# Designing a minibinder for a Streptomyces ANTAR domain-containing protein

Target, the ANTAR domain-containing protein: MISRIVDTAHTLAVRHTEGDHPDLDAARRAALRGLEIDETAEVLYRDWMNIEWGAANTAGVRKAITRLHQIARTYDISLEPVTEQLIDLVLSDRPAPAHRGRN

Starting minibinder: NYAGRQLNPKELKDLADEFKGIMGDLEDIREEAKDDPAGAIEDLEEAYEELEEIYEAVKNSTDAIGQALAFNSNILMGNARREIARLRALLAQ

Folding the sequences together gives this model.
Amino acid sequence: MISRIVDTAHTLAVRHTEGDHPDLDAARRAALRGLEIDETAEVLYRDWMNIEWGAANTAGVRKAITRLHQIARTYDISLEPVTEQLIDLVLSDRPAPAHRGRN
Amino acid sequence: NYAGRQLNPKELKDLADEFKGIMGDLEDIREEAKDDPAGAIEDLEEAYEELEEIYEAVKNSTDAIGQALAFNSNILMGNARREIARLRALLAQ
Repeated sequence: MISRIVDTAHTLAVRHTEGDHPDLDAARRAALRGLEIDETAEVLYRDWMNIEWGAANTAGVRKAITRLHQIARTYDISLEPVTEQLIDLVLSDRPAPAHRGRN
Repeated sequence: NYAGRQLNPKELKDLADEFKGIMGDLEDIREEAKDDPAGAIEDLEEAYEELEEIYEAVKNSTDAIGQALAFNSNILMGNARREIARLRALLAQ
């Protein structure tokens, strides 16, 4: 039951981003409504991060990541490797010059 | 339609780095558009072509990073096309 709701929310969020005219507000609403039903649904946090990243909404990206970490801590969840990879991707700075070696 | 192929992790990382560079370019172009809308249109068209290349490379990826790049490249392409139309209308008045 709950996993079907999560799958539907994910499908809907993705569909709102497809095509030549993505509707990011609708995509965000779909992901967040799914998280109202299952606040532990890692796939929906990935959707939320992607949507905010595509919207260039740095605050929204940080909010999604912060909430995911709070939920993982509360429920003692180890995040999937794909989720950790996405967090690293969306939080990284612009590409640094390869020869500089900065932190 | 041209079918993409699966990319290895190194290729995906290189595309992710390029994508982040384009995100930065789009921020710079937004500022440029305030003083030079015609130049911003040219730069947006270049960014669009770069995004399209990334999208085509990752659109069928089964890897989560490839899927994220496809997702966001498509969003930014739509935004760039919309902004080009806006700037062209502005210049035509």

All structures are predicted, and every binding outcome is computed from them rather than measured.

## Around target W53 and L89

Binder D17 grazes target P95, binder M23 and N72 rest on target W53, and N72 hydrogen-bonds to target N50 and G54. After D17N+M23R+N72Q, does predicted binding go down?

Yes, it falls, and the starting design stays. No reliable pose emerges to show which change is responsible.

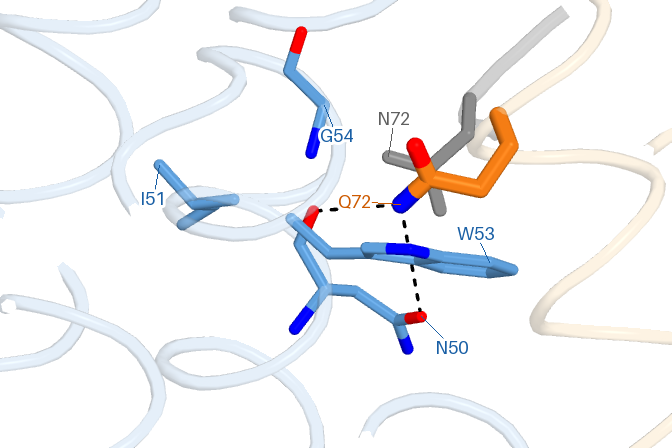
N72Q, old side chain gray and new orange, with target N50, W53 and G54 in blue. In every panel, a dashed line is a polar contact in that particular model; some don't hold up in repeat predictions, and the text doesn't count them.

Binder K20 contacts target L89, S92 and P95, binder I65 meets target Q85 and L89, and binder N74 hydrogen-bonds to the target backbone at T17 and G19. Is K20S+I65N+N74S expected to keep, gain or lose binding?

It is likely to lose binding. Its placement is uncertain, perhaps because several anchors change together.

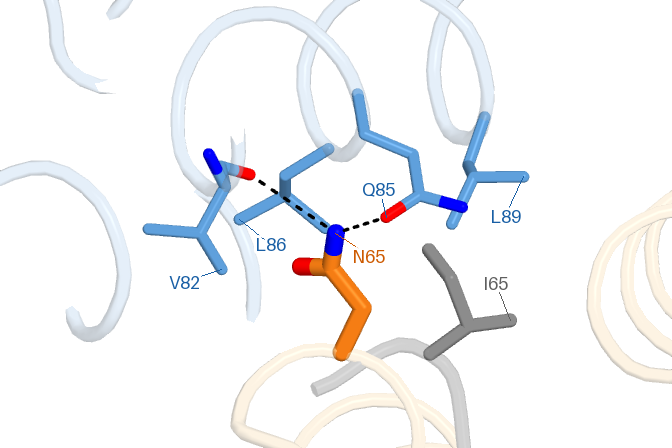
I65N beside target Q85, L86 and L89.

## Target T17, N50 and G54

Binder F71 lies against target V14, T17, N50 and I51, while binder N74 holds the target backbone. Does F71M+N74Q make the modelled binder stick better?

No, predicted binding stays roughly level, and the candidate is set aside. M71 loses target I51 and Q74 only brushes target E18, but a new salt bridge from binder E50 to target R100 may compensate.

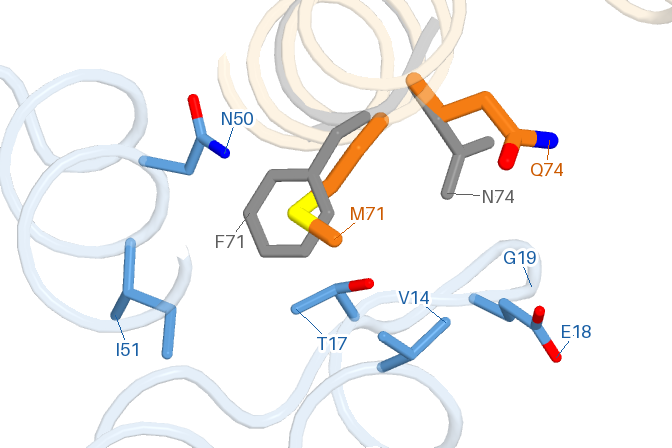
F71M+N74Q near target V14, T17, E18 and N50.

Binder F71 covers that same patch, and binder L76 hardly reaches target G54. Is F71M+L76K worth synthesizing for tighter binding?

Yes, likely so: predicted binding improves greatly, making this the best design so far. K76 hydrogen-bonds to the backbone of target G54 and M71 meets target T17 and N50, although binder N72 loses its bond to N50. Lysine can donate a hydrogen bond where leucine cannot, a plausible explanation, though neither change is tested alone.

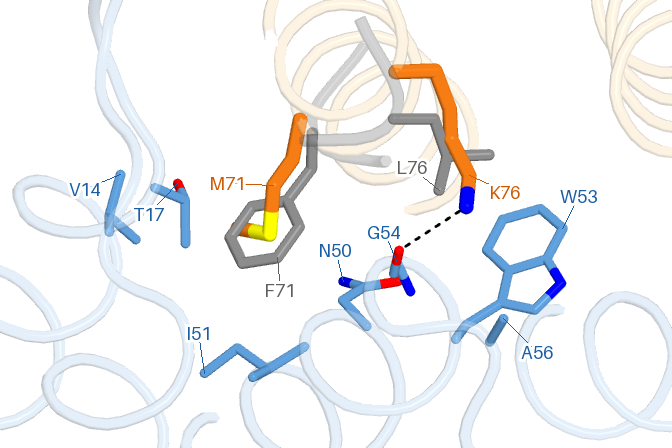
F71M+L76K with target T17, N50 and G54.

Binder I75 nestles among target T17, P22, L24 and G54, while binder A16 and R81 skim target L89 and D20, respectively. Does A16M+I75S+R81L lower predicted binding?

Yes, sharply, leaving no dependable pose. Serine may be too small and polar for isoleucine's niche.

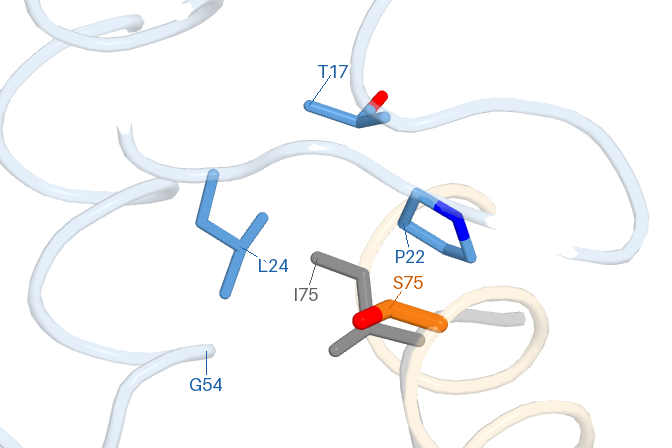
I75S among target T17, P22, L24 and G54.

## Target V82 to P95 and neighbouring surfaces

Binder K20 hydrogen-bonds to target L89 and S92, and binder M23 leans on target W53. Should we expect K20R+M23A to keep, gain or lose binding?

A loss is expected. R20 touches target L89 and S92 without those bonds, and A23 makes no lasting contact, probably being too short.

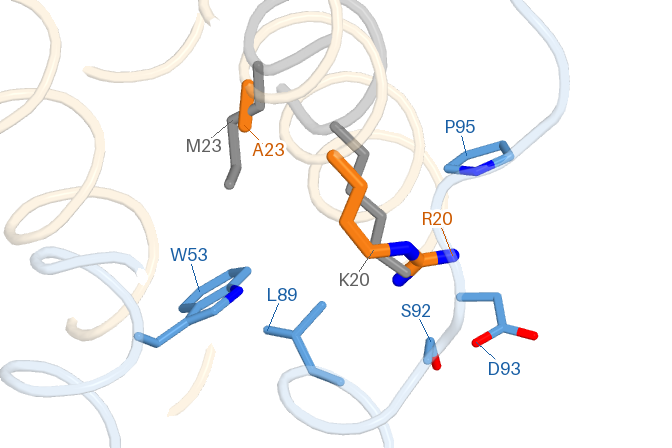
K20R+M23A with target W53, L89 and S92.

Binder A16 grazes target L89, binder I65 sits against target Q85, L86 and L89, and binder N74 bonds to target T17 and G19. Does A16K+I65Q+N74F improve the predicted grip?

No, predicted binding is much worse, with no trustworthy pose. Glutamine may suit the leucines poorly, and phenylalanine cannot reproduce asparagine's side-chain hydrogen bonds.

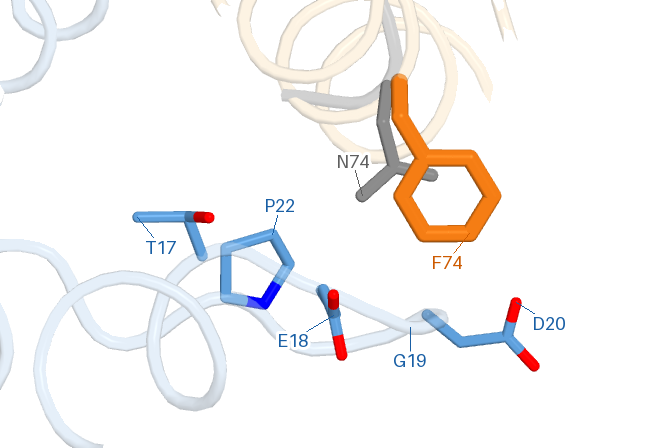
N74F beside target T17, E18 and G19.

Binder D25 brushes target R100, binder A64 touches target V82, and binder K76 bonds to target G54. Is D25E+A64S+K76M worth making for higher affinity?

No, it is predicted to bind worse. S64 adds a hydrogen bond to target R46, but E25 merely skims target H99 and M76 loses the G54 bond. That loss may outweigh the gain.

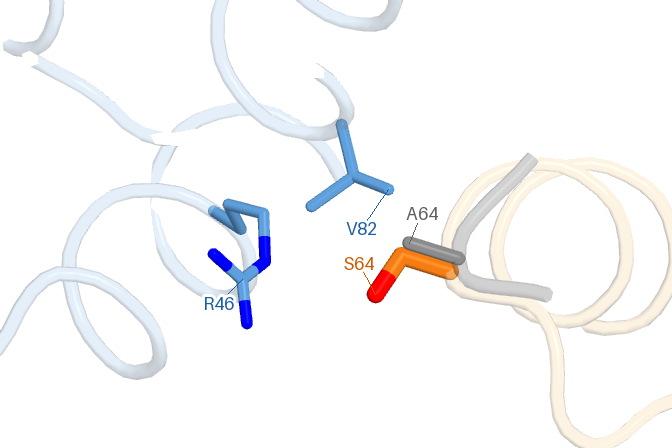
A64S with target R46 and V82.

## Target W53 and the D93 loop

Binder N72 rests on target W53 and bonds to target G54, while binder N79 has no regular partner. After N72Q+N79Q, does computed binding go down?

No, it goes up, and this becomes the best design so far. Q72 bonds to the backbone of W53, while Q79 remains unengaged. The pose shifts: binder K20 forms a salt bridge with target D88, and binder Q67 and A68 meet target V14 and W53, though binder A64, N74 and I75 give up some contacts. The benefit may come from this overall reseating.

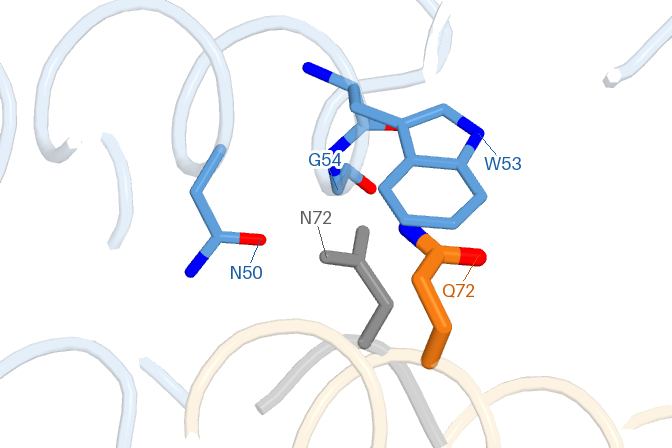
N72Q beside target N50, W53 and G54.

Binder M23 now touches target S92 and D93, binder E27 grazes target R94, P95 and P97, and binder Q72 holds target W53. Is M23Y+E27R+Q72N expected to keep, gain or lose binding?

A large gain is predicted, making it the best design so far. The pose moves again. Y23 lies against W53 and bonds to its backbone, R27 pairs with target D93 despite the nearby positive R94, and N72 bonds to target N50 and G54. Binder G24 and D25 also engage R94. Tyrosine may take over glutamine's role at W53, which could explain why asparagine now fits again.

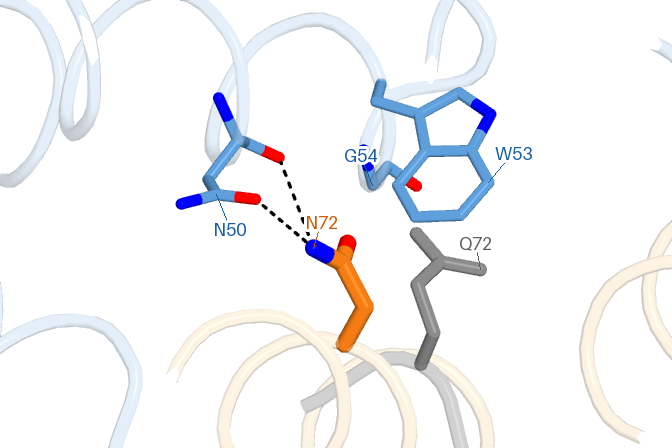
Q72N with target N50, W53 and G54.

## Along the binder's first and third helices

Binder I65 contacts target Q85 and L86, and binder K76 bonds to target G54. Does I65Y+K76H make the modelled binder stick better?

No, predicted binding drops steeply and the pose is unresolved. Tyrosine might crowd the target helix, and histidine lacks lysine's reach.

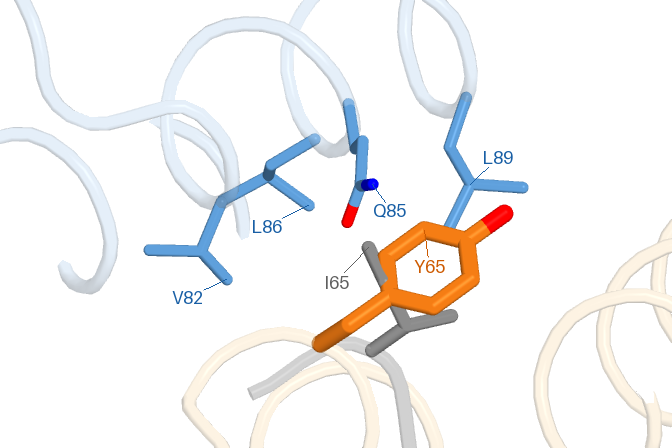
I65Y near target V82, Q85 and L86.

Binder F19 leans on target W53, binder M71 covers target V14, T17 and N50, and binder R81 bonds to the backbone of target D20. Is F19P+M71A+R81N worth synthesizing for a tighter complex?

No, it is expected to bind far worse, and no convincing pose appears. Proline may disrupt the first helix, while the other changes shorten contacting side chains.

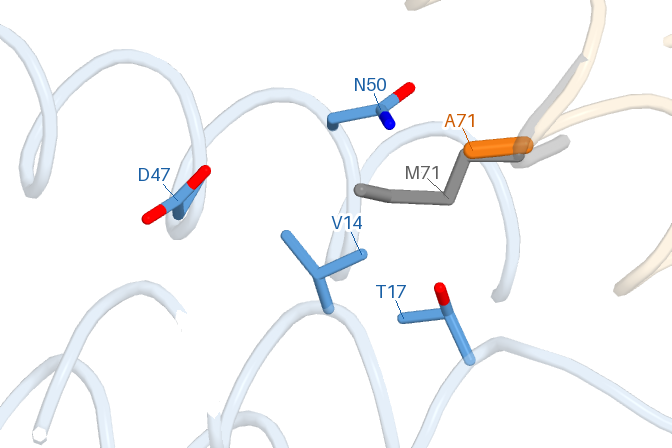
M71A beside target V14, T17 and N50.

Binder D28 forms a salt bridge with target R94, and binder L69 scarcely meets target L89. Does D28T+L69K reduce predicted binding?

Yes, greatly, with no reliable placement. Threonine cannot keep the charge pair, and lysine may put a charge in nonpolar surroundings.

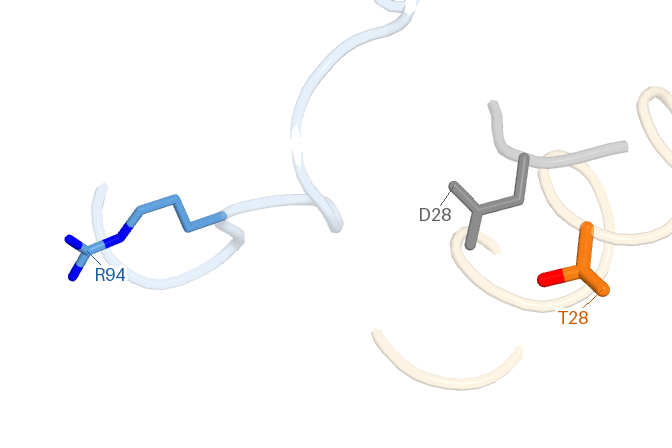
D28T with target R94.

## The target surface from V14 to G54

Binder K76 and Q79 both hydrogen-bond to the backbone of target G54. Is K76N+Q79E likely to keep, gain or lose binding?

A heavy loss is predicted. N76 only grazes G54 and E79 has no persistent contact, although binder K20 now rests against target S92. Asparagine is probably too short, and charged glutamate cannot donate to a backbone carbonyl.

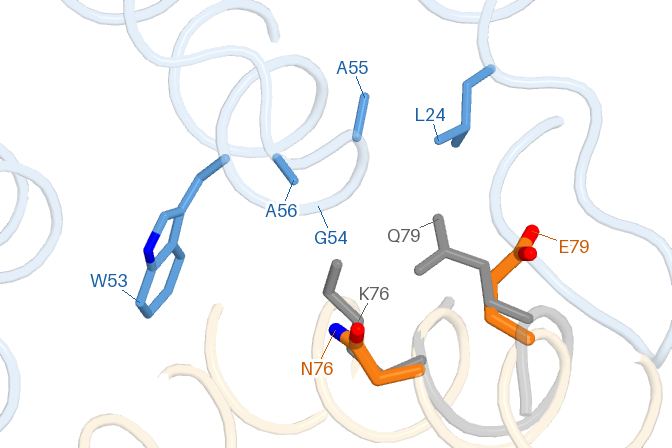
K76N+Q79E near target W53, G54 and A55.

Binder M71 sits on target V14, T17 and N50, and binder R81 holds target D20. Does M71E+R81Y strengthen predicted binding?

No, it becomes much weaker, and the pose is uncertain. Burying glutamate in a partly nonpolar patch may be costly, as may losing arginine's bond.

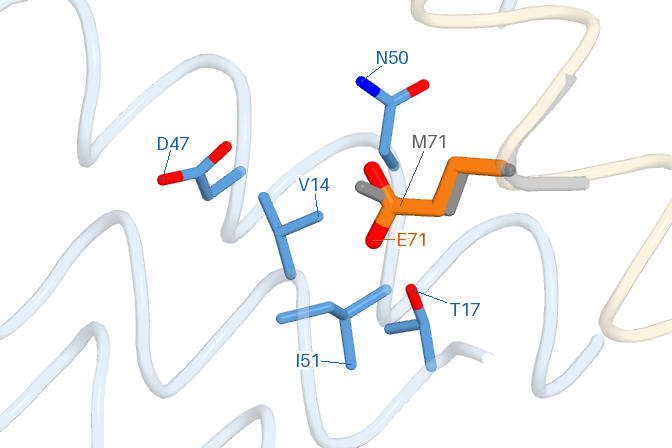
M71E among target V14, T17, D47 and N50.

Binder E49 has no steady partner, binder M71 occupies the patch at target V14, and binder N74 bonds to target T17 and G19. Is E49R+M71F+N74Q worth making for tighter binding?

No, it is predicted to bind far worse. R49 stays unengaged, F71 adds target I51, and Q74 trades its backbone bonds for a light touch on target E18. Those bonds may matter, but N74Q also appeared in a level candidate, so they are not a complete explanation.

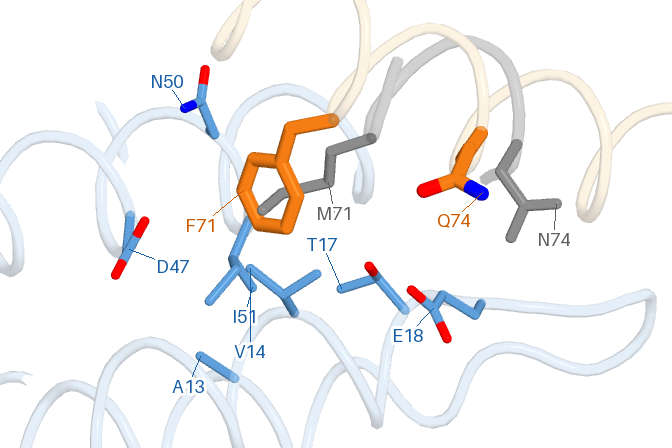
M71F+N74Q with target T17, E18, N50 and I51.

## The whole interface

The best design overall carries M23Y+E27R+F71M+L76K+N79Q and is predicted to bind far better than the start.

Its sequence: NYAGRQLNPKELKDLADEFKGIYGDLRDIREEAKDDPAGAIEDLEEAYEELEEIYEAVKNSTDAIGQALAMNSNIKMGQARREIARLRALLAQ

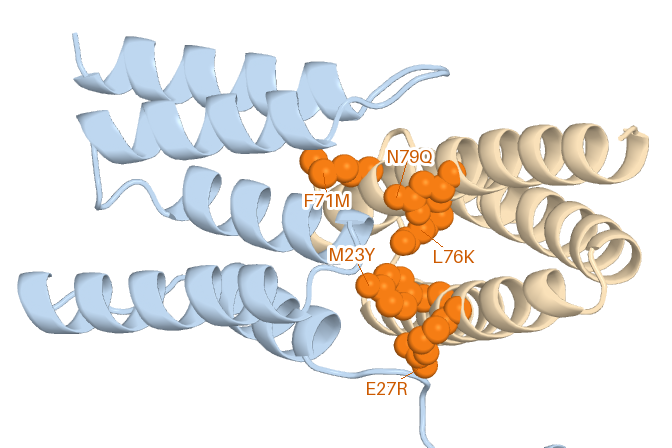
The final complex, target pale blue and binder pale orange, with side chains that differ from the start as orange spheres.

Because changes came in groups, preferences at single positions are inferences. On the binder's first helix, the predictions favor aromatic F19 and Y23 against target W53, and K20 reaching target L89 and S92. They also favor complementary charges: binder R27 for target D93, and binder D25 and D28 for target R94.

On the third helix, they favor nonpolar packing by binder A64, I65, M71 and I75, alongside hydrogen-bonding side chains that reach exposed target backbone: short asparagines at 72 and 74, and longer donors at 76, 79 and 81. They argue against polar replacements at 65, 71 and 75, proline at 19, shortening 23 or 76, and removing the donors that face target G54.